# Designing a minibinder for a Helicobacter ATPase

The target is a putative ATPase from Helicobacter, or possibly one domain of it.

Target sequence: MWDVILEEGFTNATMTQEIFPRFHALNASKIYFYGSTKVGKSACALGIAHAFKHPIYIDGSDARLDFNALKETLIKLHVEGRMDILIAKHCPKDIFLPPLEPIILIGYTPSAPKNFMSKSIWPLRFQEFALLQKKEPNNTLLARFLKEGNLPETLHMSPTQRVRRKQEIYALFLGNQLPIFKALLRFQSLSVTTHHLYIQLKKILKISKDKLYEFMQFLQASQSILCVPPLESNLMSPKKLYFCDFALPYAFSHTHPLPPVFENMVALELRQYFYQLFYEDSWLIGRRATETFCFLPWAFPTNLETRIDHLLKHCTFQITHIYIITINFEGSGVINTRTYHAYSFTTFALEILPTLLAN

Starting binder: MSEKEQEKLEKFLEWFFNYLEEAFEEVEDEDEEFVVDFFKEILEYALRNEFKVSDEEYEEIMEKFYEKVEELRRERQ

The predicted pose of the binder on its target:
Amino acid sequence: MWDVILEEGFTNATMTQEIFPRFHALNASKIYFYGSTKVGKSACALGIAHAFKHPIYIDGSDARLDFNALKETLIKLHVEGRMDILIAKHCPKDIFLPPLEPIILIGYTPSAPKNFMSKSIWPLRFQEFALLQKKEPNNTLLARFLKEGNLPETLHMSPTQRVRRKQEIYALFLGNQLPIFKALLRFQSLSVTTHHLYIQLKKILKISKDKLYEFMQFLQASQSILCVPPLESNLMSPKKLYFCDFALPYAFSHTHPLPPVFENMVALELRQYFYQLFYEDSWLIGRRATETFCFLPWAFPTNLETRIDHLLKHCTFQITHIYIITINFEGSGVINTRTYHAYSFTTFALEILPTLLAN
Amino acid sequence: MSEKEQEKLEKFLEWFFNYLEEAFEEVEDEDEEFVVDFFKEILEYALRNEFKVSDEEYEEIMEKFYEKVEELRRERQ
Repeated sequence: MWDVILEEGFTNATMTQEIFPRFHALNASKIYFYGSTKVGKSACALGIAHAFKHPIYIDGSDARLDFNALKETLIKLHVEGRMDILIAKHCPKDIFLPPLEPIILIGYTPSAPKNFMSKSIWPLRFQEFALLQKKEPNNTLLARFLKEGNLPETLHMSPTQRVRRKQEIYALFLGNQLPIFKALLRFQSLSVTTHHLYIQLKKILKISKDKLYEFMQFLQASQSILCVPPLESNLMSPKKLYFCDFALPYAFSHTHPLPPVFENMVALELRQYFYQLFYEDSWLIGRRATETFCFLPWAFPTNLETRIDHLLKHCTFQITHIYIITINFEGSGVINTRTYHAYSFTTFALEILPTLLAN
Repeated sequence: MSEKEQEKLEKFLEWFFNYLEEAFEEVEDEDEEFVVDFFKEILEYALRNEFKVSDEEYEEIMEKFYEKVEELRRERQ
């Protein structure tokens, strides 16, 4: 009975989820994937398990599960040779794990069990989004990425379906804290402290300071937000607030200015190529060995020289590279003896950034 | 608005409308409304926050935008 339900779980999961190349090489027999809701953690695990003959997939949110009976069923499947990989999603911490390799666990935060290798999963990169759309990357695809966002499940939905589904996703994920999360969206791509957020949010919500601090820690630990510090920071320094789903304003707000959404998108693409991101004024800063990369994540042709001149006059650090990330225009030039390069986001994400990682 | 600031606005509008035309050459029919909305958001942001044009100039430029969109739609037919 339960053994049949568990054996069907992998097939059922693959029928309801789009599987795509986010496969990470299996470099450990016990892996814990973590990250925010619906970013593609299950797709990674299902892609790995596809190579096995008897995959077992357990969704801990399935109301039909009886965790008291699950142990005996897993032992039976293991002893009978009916399980050669186990995937357990959002299960209790004390779930029985058979003496099986490989095992993949899925959670929200970096709380891997003993002897499990943690791997963080972020939403779709632009390249992955383009592959799923089966279209040539171009400025129309960029416009879609900005408005539809980077969550795999909501691709190919109509605008109305996508809004409803995103609202459901975050309501299930955050529960009674959803109103706090919605209130944070107006601070997208702004430099804030948690104390400043508290002062602003208590005007419209019943919230304690301690509750907000705990919630912000959870959002960071689950990678639901990315907080980017200034280059020369201390504990009290304001951090730029980015969301893992940069298009959230289109689902939760009727005002959604494009520049904050664009900057958030750029920050997420950059985070995977640098150990740590920083900001200086409107610039995002990445460091690699002895090189310092400055990225302007939004510009028009008419204002970029002023922005670069301001950076060069006010920075206190050596600058190696100056990149301007734009909607569509490309080019290069020299300002105050410094070379800069402007790329459309499409070119930047698909050609320039991979080159920076290629070593 | 100063003469220098007005010159920057005119260069921005030249770039903006050339970009709009380029996008319409590539757009699929099902994406057209999506692209129009995208360009509208760019223009509205720039006029209100970057150039801070008067309400009268804002309405004049937005009318030119909608007229251009209709022109481009007719050319696709």

Every structure and outcome here is computed, and none rests on a binding measurement.

## 1. Aspartate in place of Tyr45

The binder's Tyr45, in helix 2, rests against the target's Pro259. Assume aspartate is introduced. Does binding drop?

Prediction: No, it stays about level, and the starting design remains the incumbent. Aspartate still touches Pro259, suggesting that the ring is dispensable, although the binder's Trp15 loses its hydrogen bond to the target's Asn328.

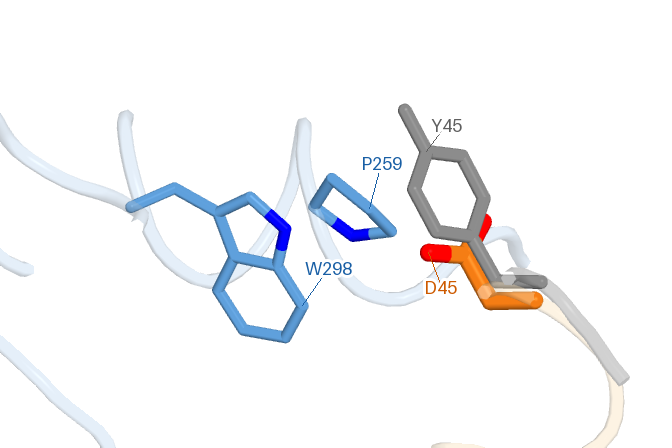
Aspartate in place of Tyr45 near Pro259 and Trp298, with the old side chain gray, the new one orange and target residues blue. Here and below, any dashes link polar atoms that lie close in one sampled model; the discussion ignores those that don't recur across predictions.

## 2. Glutamate in place of Phe38

Phe38, in the binder's helix 2, packs against the target's Ala143, Leu146, Leu258 and Ile327. Which binds more strongly, the glutamate variant or the incumbent?

Prediction: The incumbent, by far. The variant has no reliable docked position, probably because burying a charge in this hydrophobic patch is costly.

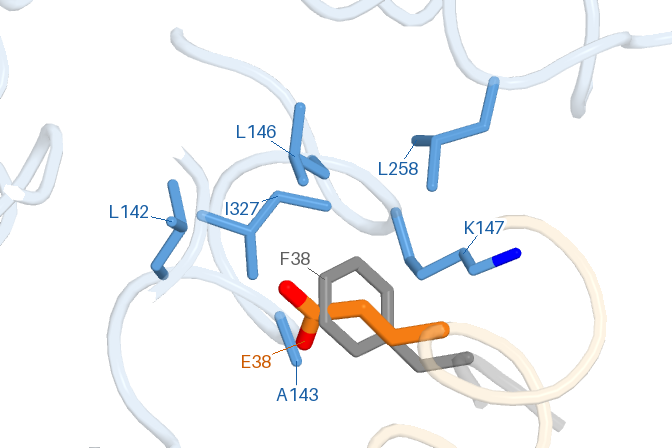
Glutamate in place of Phe38, with the target's Ala143, Leu146, Leu258 and Ile327.

## 3. Arginine in place of Glu50

The binder's Glu50, also in helix 2, lies against the target's Phe300 and hydrogen-bonds to Asn303. Does arginine strengthen binding?

Prediction: No, binding weakens, and the binder cannot be placed with confidence. Arginine reverses the charge and cannot accept a hydrogen bond as glutamate does, which may explain the loss.

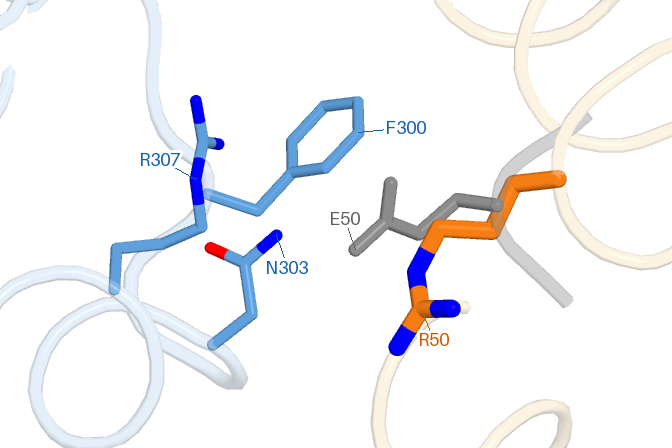
Arginine in place of Glu50, with the target's Phe300, Asn303 and Arg307.

## 4. Tyrosines in place of Asp37 and Glu50

The binder's Asp37 only grazes the target's Lys147, while Glu50 meets Phe300 and Asn303. Is a variant with tyrosine at both positions the better binder?

Prediction: No, it is far worse, with no dependable binding arrangement. Exchanging acids for bulky rings may spoil both charge and fit, but neither mutation can be blamed alone.

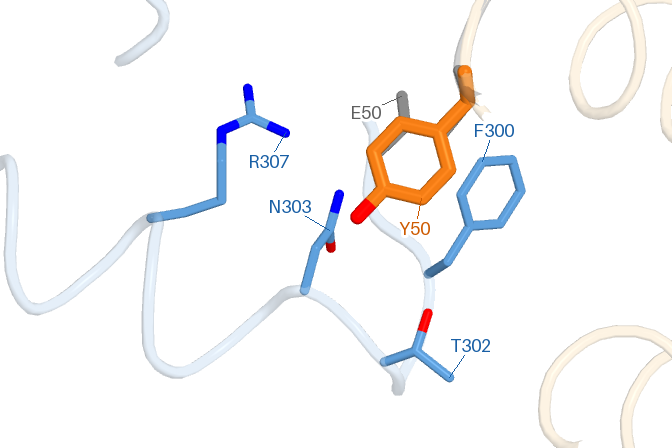
Tyrosine in place of Glu50, with the target's Phe300, Thr302, Asn303 and Arg307.

## 5. Isoleucine in place of Phe38

Assume isoleucine replaces the binder's ring that sits among the target's Ala143, Leu146, Leu258 and Ile327. Does binding drop?

Prediction: No, it rises, and this design becomes the incumbent. Ile38 trades Ile327 for Lys147 and keeps the other contacts, while the binder's Glu30 reaches the target's Lys135 and Arg144. A smaller, still hydrophobic side chain may let helix 2 settle better.

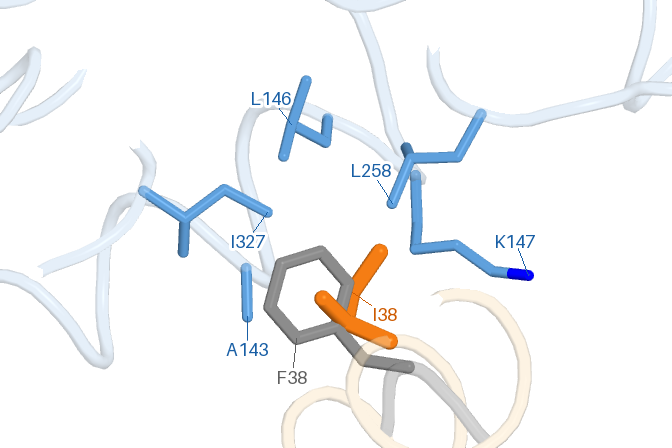
Isoleucine in place of Phe38, with the target's Ala143, Leu146, Lys147, Leu258 and Ile327.

## 6. Valine in place of Glu50

The binder's Glu50 still engages the target's Phe300 and Asn303. Which binds more strongly, the valine variant or the incumbent?

Prediction: The incumbent. Valine keeps the Phe300 contact but cannot bond to Asn303, and the binder's Glu30 loses its new contacts. Every replacement tried here removes the carboxylate, so that group probably matters.

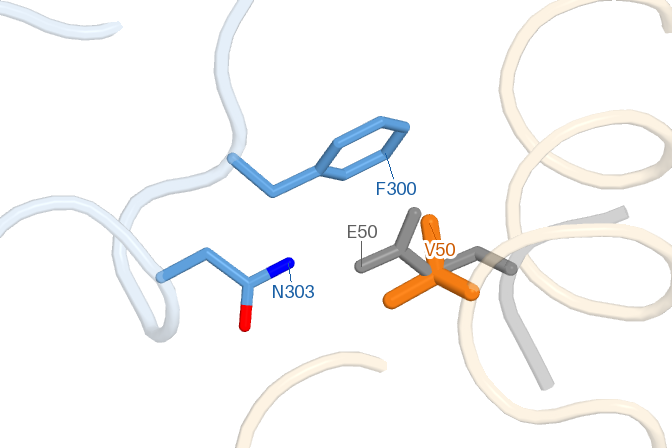
Valine in place of Glu50, with the target's Phe300 and Asn303.

## 7. Phenylalanine in place of Ile42

Ile42, in the binder's helix 2, nestles among the target's Leu258, Phe300 and Ile327. Does phenylalanine strengthen binding?

Prediction: No, binding weakens. The ring gains Trp298 but loses Leu258, and the binder's Trp15 comes away from Phe300. The extra bulk seems to disturb neighboring packing.

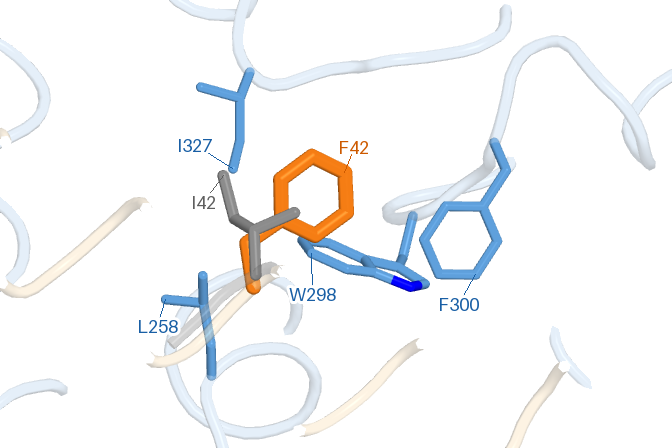
Phenylalanine in place of Ile42, with the target's Leu258, Trp298, Phe300 and Ile327.

## 8. Alanine in place of Ile42

Alanine leaves only a methyl group where the binder's Ile42 meets the target's Leu258, Phe300 and Ile327. Is this variant the better binder?

Prediction: No, it is far worse and has no convincing docked position. Alanine probably leaves a cavity. Together with phenylalanine, it suggests that this site needs a medium-sized hydrophobic residue.

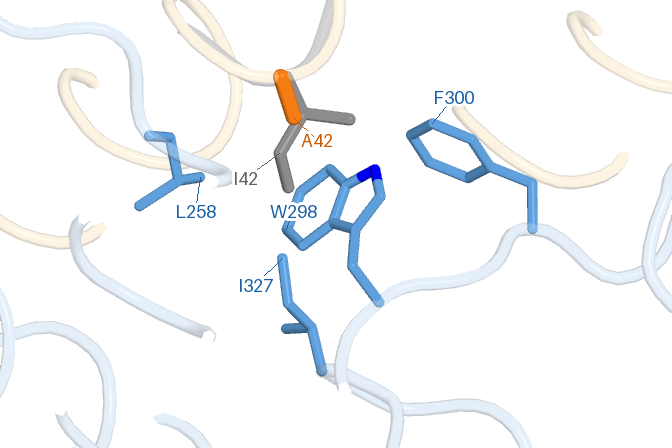
Alanine in place of Ile42, with the target's Leu258, Trp298, Phe300 and Ile327.

## 9. Asparagine in place of Asp31

Asp31, early in the binder's helix 2, forms salt bridges with the target's Lys135 and Arg144. Assume asparagine is introduced. Does binding drop?

Prediction: Yes, sharply, and the binder's placement becomes uncertain. Asparagine is similar in shape but neutral, so the charge appears essential.

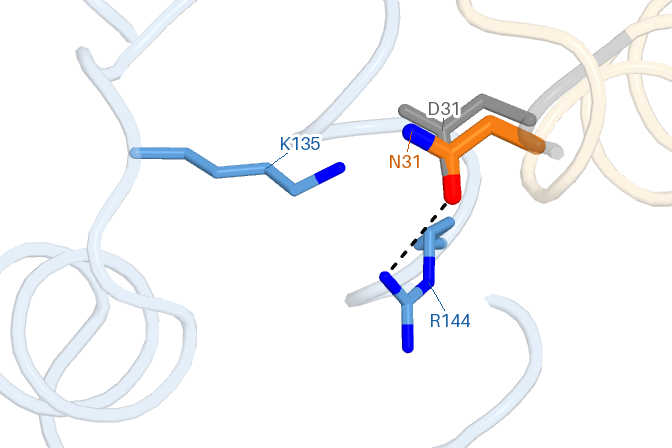
Asparagine in place of Asp31, with the target's Lys135 and Arg144.

## 10. Serine in place of Tyr19 and valine in place of Ile38

Tyr19, in the binder's helix 1, leans on the target's Ile327 and Asn328, while Ile38 touches Ala143, Leu146, Lys147 and Leu258. Which binds more strongly, the double variant or the incumbent?

Prediction: The variant, and both mutations carry forward. Ser19 hydrogen-bonds to Asn328, and Val38 keeps Ala143 and Lys147. The new bond or the reduced bulk could help, but their contributions cannot be separated.

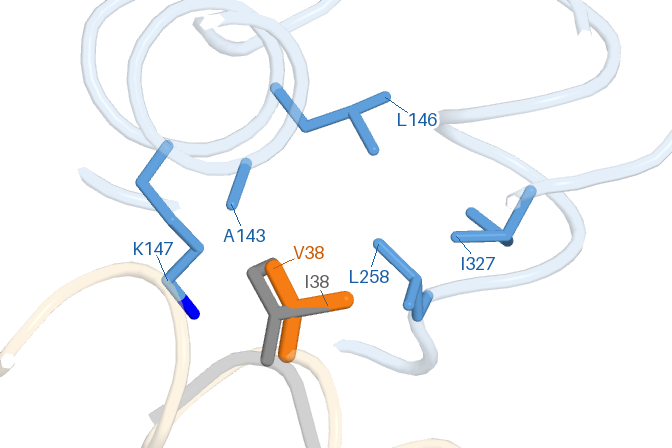
Valine in place of Ile38, with the target's Ala143, Leu146, Lys147, Leu258 and Ile327.

## 11. Aspartate in place of Tyr45

In the present incumbent, Tyr45 touches the target's Pro259 and Phe300. Does aspartate strengthen binding in this setting?

Prediction: Yes, and it is kept. Asp45 retains Pro259 and hydrogen-bonds to Trp298, whose ring NH suits a carboxylate. That bond is absent in design 1, so the intervening mutations may position the helix to allow it.

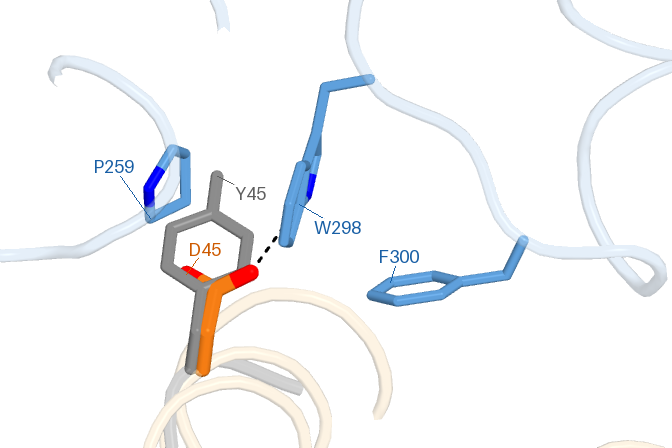
Aspartate in place of Tyr45, with the target's Pro259, Trp298 and Phe300.

## 12. Valine in place of Phe34

Phe34, in the binder's helix 2, covers the target's Ala143, Arg144, Lys147 and Glu148. Is the valine variant the better binder?

Prediction: Yes, and it becomes the incumbent. Val34 still meets Arg144 and Lys147. The binder's Asp37 gains a salt bridge to Lys147 and Asp31 touches the target's Thr140, though Glu41 loses a hydrogen bond to the target's Tyr250. Removing the ring may let the charges approach.

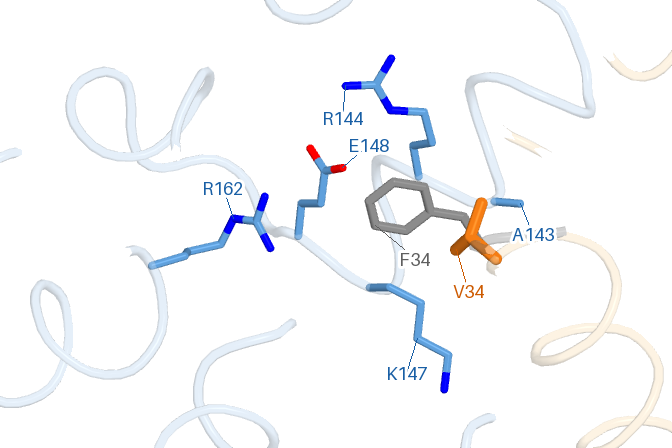
Valine in place of Phe34, with the target's Ala143, Arg144, Lys147, Glu148 and Arg162.

## 13. Glycine in place of Ala46

Ala46, in the binder's helix 2, presses on the target's Phe300. Assume glycine is introduced. Does binding drop?

Prediction: No, it rises, and the mutation is kept. Gly46 hardly reaches Phe300, but the binder's Asp45 now packs against it. Glycine usually destabilizes helices, yet here the space it frees may allow a closer fit.

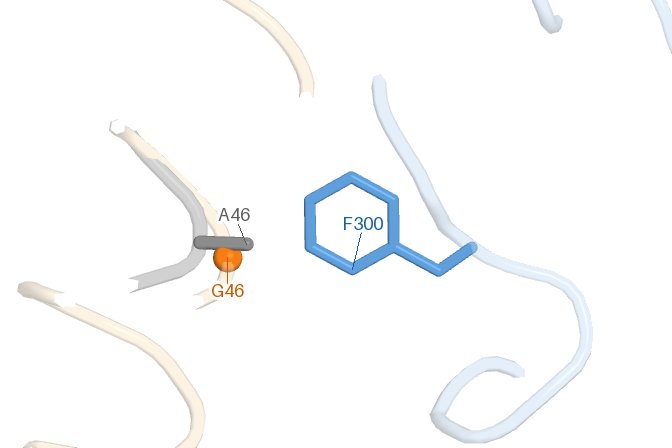
Glycine in place of Ala46, with the target's Phe300.

## 14. Proline in place of Asp29

Asp29, at the start of the binder's helix 2, makes no lasting contact with the target. Which binds more strongly, the proline variant or the incumbent?

Prediction: Neither; they look equivalent, and the incumbent stays. Proline makes no lasting contact either, and helices often tolerate it in their first turn.

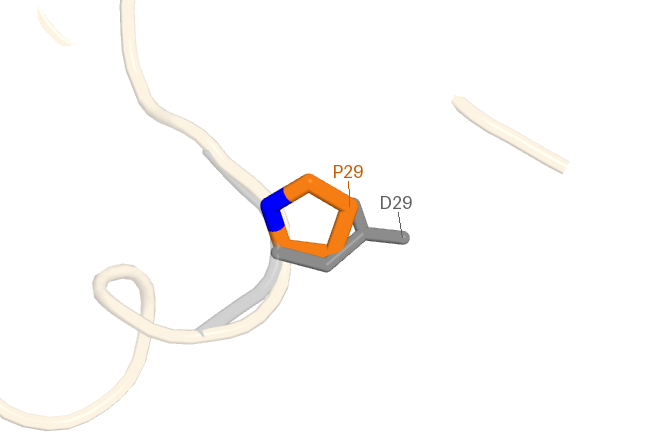
Proline in place of Asp29, with no target residue close enough to show.

## What does this target want from a binder?

Design 13 is the best overall, carrying Ser19, Val34, Val38, Asp45 and Gly46. It is predicted to bind far better than the starting design, with a confidently modelled interface.

Final binder: MSEKEQEKLEKFLEWFFNSLEEAFEEVEDEDEEVVVDVFKEILEDGLRNEFKVSDEEYEEIMEKFYEKVEELRRERQ

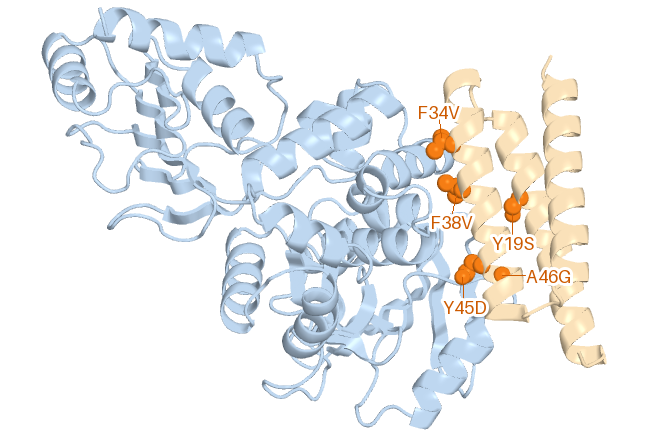
The final complex, with the target pale blue, the binder pale orange and the mutated side chains as orange spheres.

The predictions favor acidic binder residues facing the target's basic patch. Asp31 pairs with Lys135 and Arg144, Glu28 and Glu30 with Lys135, and Asp37 and Glu41 with Lys147. Farther along helix 2, Asp45 and Glu50 hydrogen-bond to the target's Trp298 and Asn303.

For packing, they favor compact hydrophobic residues at binder positions 34 and 38, isoleucine at 42, and glycine at 46 beside the target's Phe300. Helix 1 also meets Phe300 through Phe12 and Trp15, though neither is varied here.

The changes to avoid, by these predictions, are removing the acid at binder position 31 or 50, putting a charge at 38, and making 42 much larger or smaller.